Designing a nanobody against acyl carrier protein

The target was acyl carrier protein from Frisingicoccus sp.: MLERIKETIANTLAVDADIIKPETSLKEDLEADSLDFVELVMSLEDEFDVKIGEDDTAKIQTVQDIIDYLKAQGVEE

The starting nanobody, numbered sequentially like the target, was: QVQLQESGGGLVQAGGSLRLSCAASGRSIINYVIGWFRQAPGKEREFVTAIRMSDGRTNYADSVKGRFTISRDNAKNTAYLQMNSLKPEDTAVYYCAGIGSDDLSFFSPDGYWGQGTQVTVSS

Predicted starting complex, target first:
Amino acid sequence: MLERIKETIANTLAVDADIIKPETSLKEDLEADSLDFVELVMSLEDEFDVKIGEDDTAKIQTVQDIIDYLKAQGVEE
Amino acid sequence: QVQLQESGGGLVQAGGSLRLSCAASGRSIINYVIGWFRQAPGKEREFVTAIRMSDGRTNYADSVKGRFTISRDNAKNTAYLQMNSLKPEDTAVYYCAGIGSDDLSFFSPDGYWGQGTQVTVSS
Repeated sequence: MLERIKETIANTLAVDADIIKPETSLKEDLEADSLDFVELVMSLEDEFDVKIGEDDTAKIQTVQDIIDYLKAQGVEE
Repeated sequence: QVQLQESGGGLVQAGGSLRLSCAASGRSIINYVIGWFRQAPGKEREFVTAIRMSDGRTNYADSVKGRFTISRDNAKNTAYLQMNSLKPEDTAVYYCAGIGSDDLSFFSPDGYWGQGTQVTVSS
């Protein structure tokens, strides 16, 4: 799970996957803005075949938040 | 505080075009990302497109790529959505939303939303 998340983030935000850790902040560490974030959400939905609702997107700040959401949706590790 | 006002909605035949406007008041939106979302009856609200007002960078949902174009006019503090080749499934209330460029989600408490404008596409 984590490696697929890191690959998706790295491809979407054009950053090195090796710097991405569960505690990495999308805004603070990767400098994502809302345009980047919308693109990332769509990419995650495609990669993991899930829907990420409005309330859920508002709660996502770190890579760990993405992990926790996907686990709650039943996505296998 | 920013206030967003949509305009330009209406009834149009399939294959037709409409142009929506999102006019901001209260302060300049140069440092904002402006987005369009839509909600059809009985469906969840979905992302349509967004533009970063400072540099014009855009993003589009796959369902509208090639048919819709977002643009900006910073002098008028306004973003536009040109909708071409409209289909009945584009029928929805269209909402304009704005968020500061250093924020992550339109749905955070700091996001600004218009009241919505109805677009109806008849077959």

All structures and binding outcomes here were computed, and none was measured.

Round 1 made S28T, T58S and D103Y. In the nanobody, Ser28 had no stable contact, Thr58 grazed target Leu35, and Asp103 shared a backbone hydrogen bond with target Ser34. Predicted binding was stronger, and this became the reference, the design to build on and beat. Thr28 and Ser58 gained nothing, and Tyr103 only brushed target Lys27, Asp33 and Ser34. Elsewhere, binder Arg52 gained a salt bridge to target Asp36 and binder Asn59 bonded to the backbone of target Leu35, though some CDR3 packing was lost. Removing a negative charge near an acidic surface may have helped, but no replacement was tested alone.

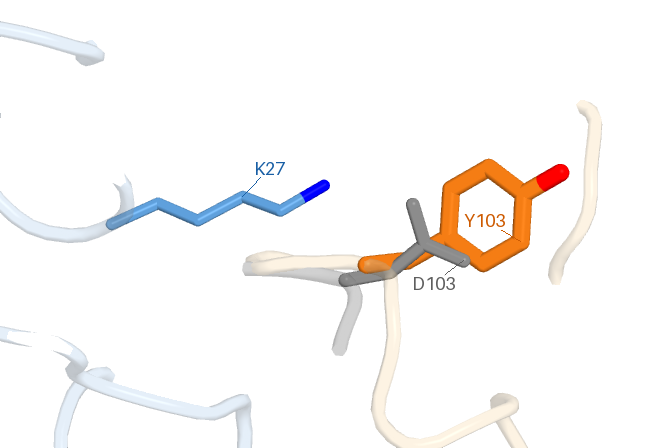
D103Y is shown near target Lys27, with the old side chain gray, the new one orange and the target residue blue. In every panel, a dashed line is a polar contact in that particular model; the text follows the consensus of the predictions, so the two can differ.

Round 2 tried N59I and G100D. Asn59 had packed against and hydrogen-bonded to target Leu35, while Gly100 had no regular partner. Predicted affinity increased, and both replacements were kept. Ile59 lay across target Leu35, Val38 and Glu39, Asp100 made no lasting contact, and binder Phe106 regained its packing on target Val38. A branched hydrocarbon probably suited this partly hydrophobic helix face better than an amide, although Asp100 may also have contributed.

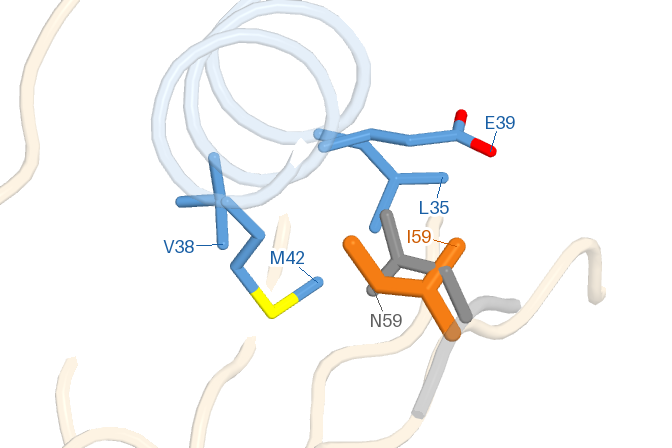
N59I is shown with target Leu35, Val38, Glu39 and Met42.

Round 3 brought D102Q and D110Y. Asp102 had lightly touched target Lys27, and Asp110 had no consistent contact. The variant was predicted to bind more tightly and became the reference. Gln102 made a backbone hydrogen bond with target Lys27, and binder Ser101 and Tyr103 gained backbone bonds to target Ser34, while Tyr110 found no partner. Shedding two carboxylates plausibly let CDR3 settle against the acidic target.

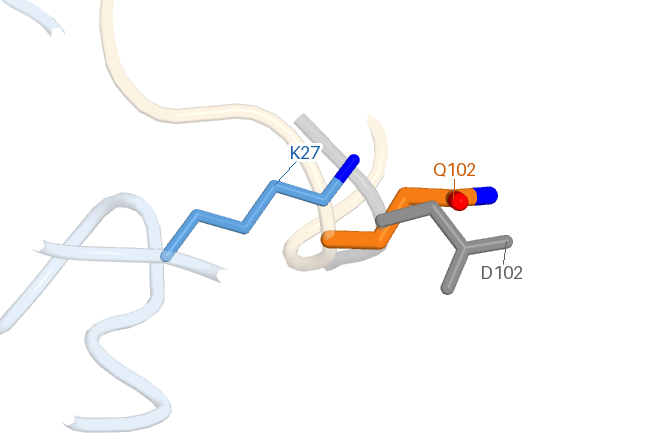
D102Q is shown beside target Lys27.

Round 4 combined F106W, F107I and S108D, where the old side chains had rested on target Val38, rested on Glu54 and skimmed Ala58, respectively. Predicted binding was much weaker, so the reference stayed. Trp106 still met target Val38 and Ile107 reached Glu54 and Ala58, but Asp108 held no contact. Binder Arg45 stopped packing on target Glu54, and contacts with target Ser34 thinned. The altered shapes may have shifted the loop, and the extra acid may have been repelled.

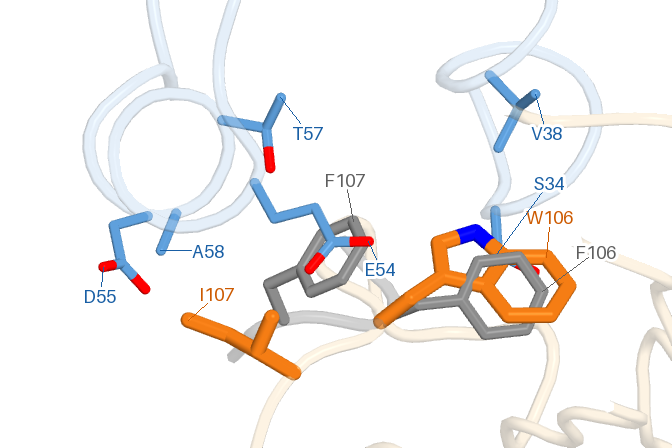
F107I and F106W are shown with target Ser34, Val38, Glu54 and Ala58.

Round 5 paired S101H with F107N. Ser101 had made backbone hydrogen bonds with target Ser34, and Phe107 had lain against target Glu54. Predicted affinity decreased sharply. His101 kept those bonds and added packing on target Asp33, while Asn107 stayed on Glu54 and bonded to target Asp55. However, binder Arg52 lost its bridge to target Asp36, and binder Ser105 left target Phe37. The new contacts apparently could not make up for these losses or the missing ring.

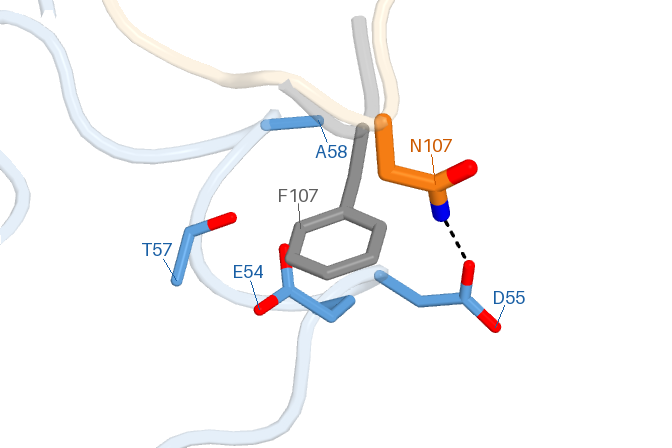
F107N is shown among target Glu54, Asp55, Thr57 and Ala58.

Round 6 introduced V33L, L104W and F107H. Val33 had sat on target Ser34 and Leu35, Leu104 among target Lys27, Ala32, Phe37 and Gln61, and Phe107 on target Glu54. By the model, this design was far less likely to bind. Leu33 and His107 kept the same partners, and Trp104 left target Gln61 while spreading to Leu26, Asp33 and Ser34. Binder Tyr103 lost a backbone bond to target Ser34, and the bridge to target Asp36 broke. The indole may have been too bulky to fit without displacing its neighbours.

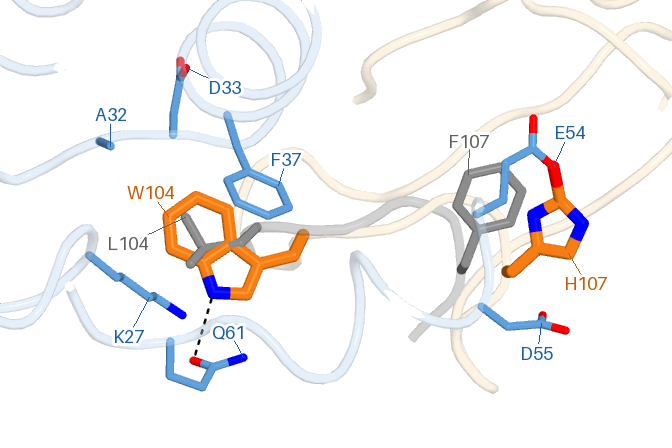
L104W and F107H are shown with target Lys27, Ala32, Phe37, Glu54 and Gln61.

Round 7 tested Y103L and S105L. Tyr103 had formed backbone bonds with target Ser34, while Ser105 had touched target Phe37 and hydrogen-bonded to Thr57. The result was much weaker predicted binding. Leu103 merely grazed target Lys27, and Leu105 packed against target Lys27, Asp33 and Phe37 without the Thr57 bond. Exchanging hydrogen bonds for hydrophobic bulk seemed a poor trade here.

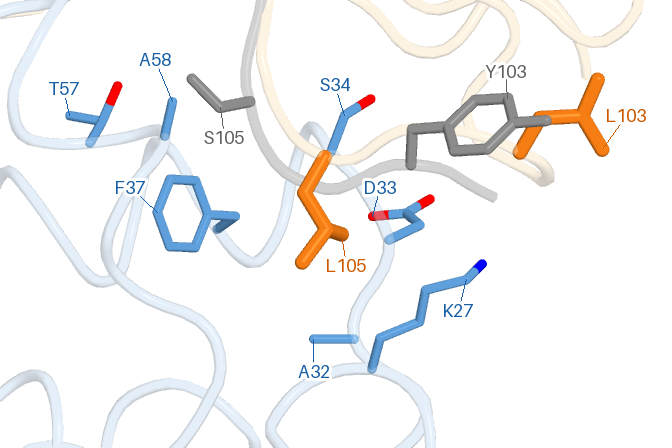
S105L and Y103L are shown with target Lys27, Ser34, Phe37 and Thr57.

Round 8 made I99G and L104V. Ile99 had just reached target Ser34, and Leu104 had occupied the site beside target Phe37. Predicted affinity fell steeply. The model could not place this nanobody reliably, so contacts offered no explanation. Valine may have been too short, or glycine may have loosened the base of CDR3.

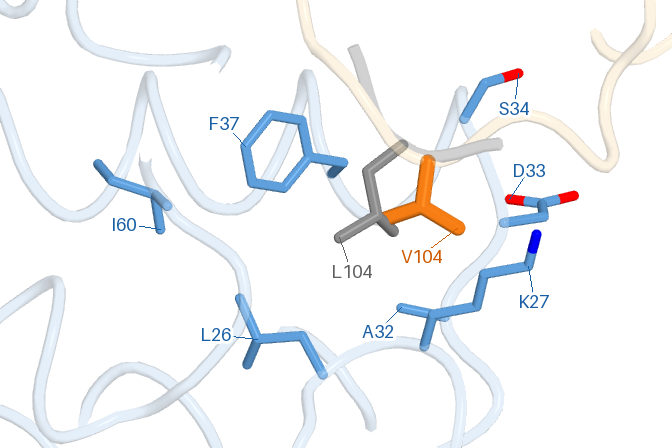
L104V is shown with target Leu26, Lys27, Ala32, Phe37 and Ile60.

In round 9 the replacements were F107Y and S108M. Phe107 had leaned on target Glu54, with Ser108 at the edge of target Ala58. This variant was predicted to bind far more weakly. Tyr107 only skimmed those two residues, Met108 had no stable partner, and hydrogen bonds to target Ser34 and Thr57 disappeared. The added hydroxyl may have unseated the ring, though methionine's effect could not be separated.

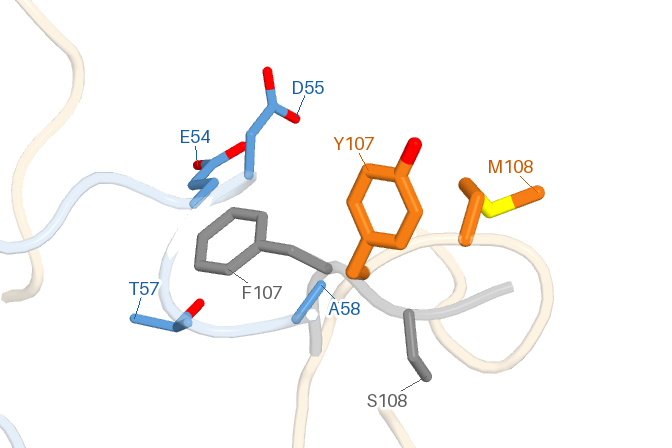
F107Y and S108M are shown near target Glu54, Asp55, Thr57 and Ala58.

Round 10 combined V33D, D100E and L104W. Val33 had covered target Ser34 and Leu35, Asp100 by now had a backbone bond with that serine, and Leu104 had adjoined target Phe37. Predicted binding weakened greatly. The binder's new Asp33 bonded to target Ser34, but Glu100 and binder Ser101 lost their bonds to it. Trp104 exchanged target Gln61 for Leu26. A carboxylate placed so close to target Asp33 and Asp36 was probably unfavorable, and tryptophan may again have fitted poorly.

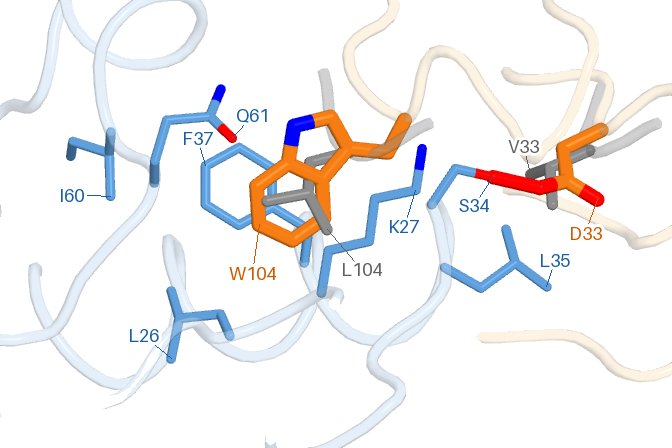
L104W and V33D are shown with target Leu26, Ser34, Leu35, Phe37 and Gln61.

Round 11 tried V33A and S101A. Both old residues had engaged target Ser34, and Val33 had also packed against target Leu35. The model rated binding much less likely. Both alanines made only glancing contact, binder Tyr103 lost a bond to target Ser34, and the bridge to target Asp36 went. Alanine retains the backbone groups, so the original side chains may have helped hold those groups in position.

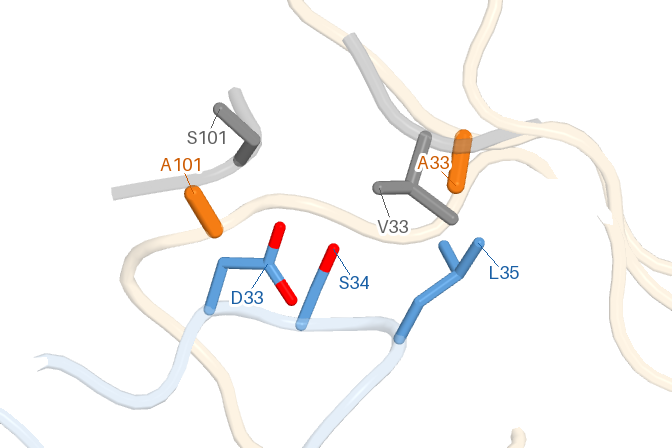
S101A and V33A are shown with target Asp33, Ser34 and Leu35.

Round 12 made Q102D and G111S. Gln102 had a backbone bond with target Lys27, and Gly111 had no persistent contact. Predicted affinity decreased, though less severely than in the preceding round. Asp102 only brushed Lys27, Ser111 gained nothing, and binder Val33 and Ser101 lost their packing and bonds, respectively, with target Ser34. This roughly reversed round 3, suggesting that aspartate here disturbed the loop despite the nearby lysine, though neither round isolated it.

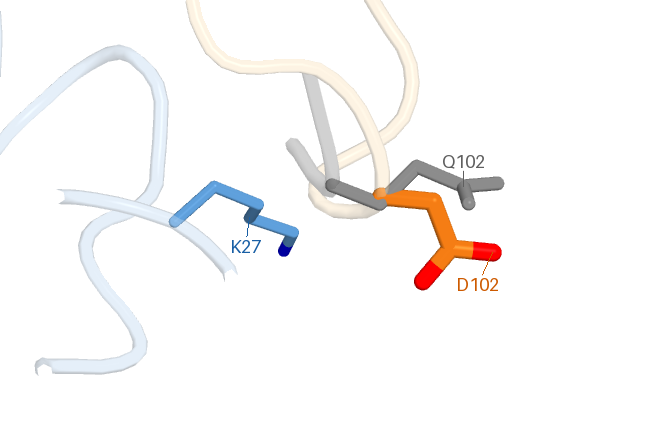
Q102D is shown next to target Lys27.

Round 13 brought I51N, L104F and F106R. Ile51 had grazed target Leu35, Leu104 had touched target Lys27, Ala32, Phe37 and Gln61, and Phe106 had covered target Val38. Predicted binding was far weaker. Asn51 made no steady contact, Phe104 swapped target Gln61 for Asp33, and Arg106 lay against target Phe37 and Thr57 without a salt bridge. Leaving Val38 may have been costly, as may putting an amide at position 51, which usually faces the nanobody's core.

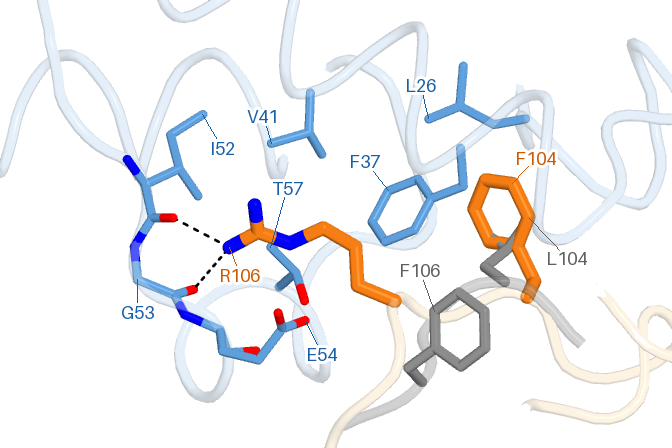
L104F and F106R are shown with target Leu26, Phe37, Val41, Glu54 and Thr57.

Round 14 paired Q102S with L104Q. Gln102 had bonded to target Lys27, and Leu104 had packed between that lysine and target Phe37. A large drop in predicted affinity followed. Ser102 preserved the backbone bond, while Gln104 kept only its packing on Phe37 and bonded to the backbone of target Ile60. Binder Ser105 lost both target Phe37 and Thr57. A polar amide was probably a poor substitute for leucine in this largely hydrophobic site.

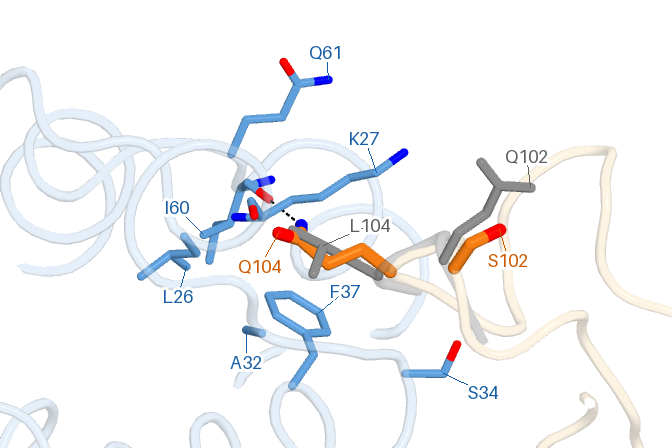
L104Q and Q102S are shown with target Lys27, Ala32, Phe37, Ile60 and Gln61.

Round 15 tested I59M and S105L. In the reference, Ile59 spanned target Leu35, Val38, Glu39 and Met42, while Ser105 touched target Phe37 and bonded to Thr57. The design was predicted to bind much more weakly. Met59 retained only target Leu35 and Glu39, Leu105 packed on target Phe37, Thr57 and Ala58 without a hydrogen bond, and binder Ser101 lost its bonds to target Ser34. Together with round 7, this suggested a preference for serine at 105, although methionine's poorer coverage could also have mattered.

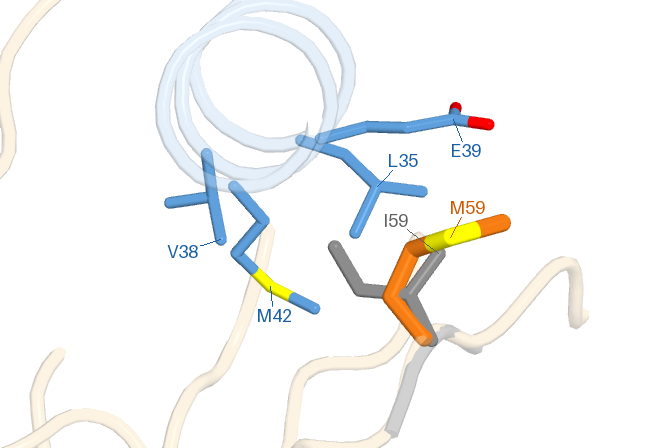
I59M is shown against target Leu35, Val38, Glu39 and Met42.

Round 16 combined R57W, D100F and S105G. Arg57 had packed on target Leu35 and formed a salt bridge with Glu39, Asp100 had bonded to target Ser34, and Ser105 had engaged target Phe37 and Thr57. Binding became far less likely, by the model. No dependable arrangement of the complex emerged, so a lost salt bridge and a floppier loop were only possible explanations.

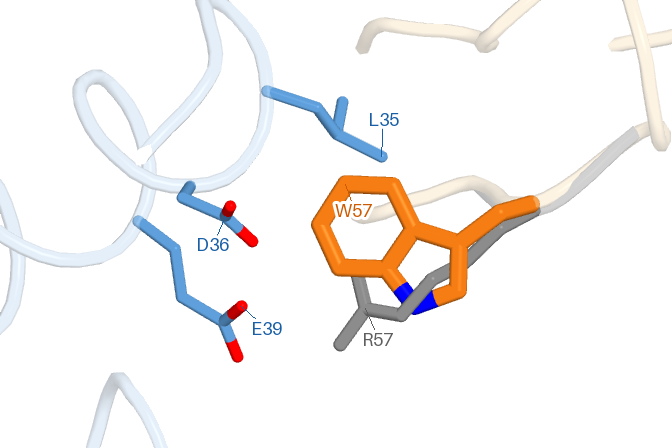
R57W is laid onto the earlier design's pose, beside target Leu35, Asp36 and Glu39.

The best design was the reference from round 3, carrying S28T, T58S, N59I, G100D, D102Q, D103Y and D110Y. Its interface was confidently modelled, and its predicted binding was far stronger than the starting nanobody's.

Its sequence was: QVQLQESGGGLVQAGGSLRLSCAASGRTIINYVIGWFRQAPGKEREFVTAIRMSDGRSIYADSVKGRFTISRDNAKNTAYLQMNSLKPEDTAVYYCAGIDSQYLSFFSPYGYWGQGTQVTVSS

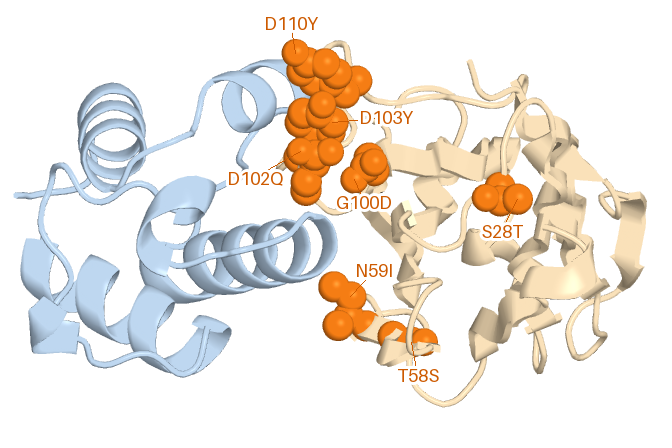
The whole final complex is shown with the target pale blue, the binder pale orange and the side chains that differ from the start as orange spheres.

Overall, the predictions favored hydrophobic coverage of the target helix bearing Leu35, Val38 and Met42, supplied by binder Val33, Phe47, Ile59 and Phe106. Around that patch, binder arginines met target acids: Arg52 with Asp33 and Asp36, Arg57 with Glu39, and Arg45 with Glu54. In CDR3, they favored backbone hydrogen bonds from residues 100 to 103 to target Ser34 and Lys27, with neutral side chains at 102 and 103. They also favored a medium-sized aliphatic Leu104 beside target Phe37, a small polar Ser105 bonding to target Thr57, and Phe107 against target Glu54.

The predictions disfavored designs that resized binder positions 33 or 104 or made them polar, put leucine or glycine at 105, or replaced either CDR3 phenylalanine. Acids at 33, 102, 103 and 108 appeared in designs with weaker predicted binding, whereas Asp100 was accommodated. Because every round changed several residues, these preferences for individual positions remain inferences.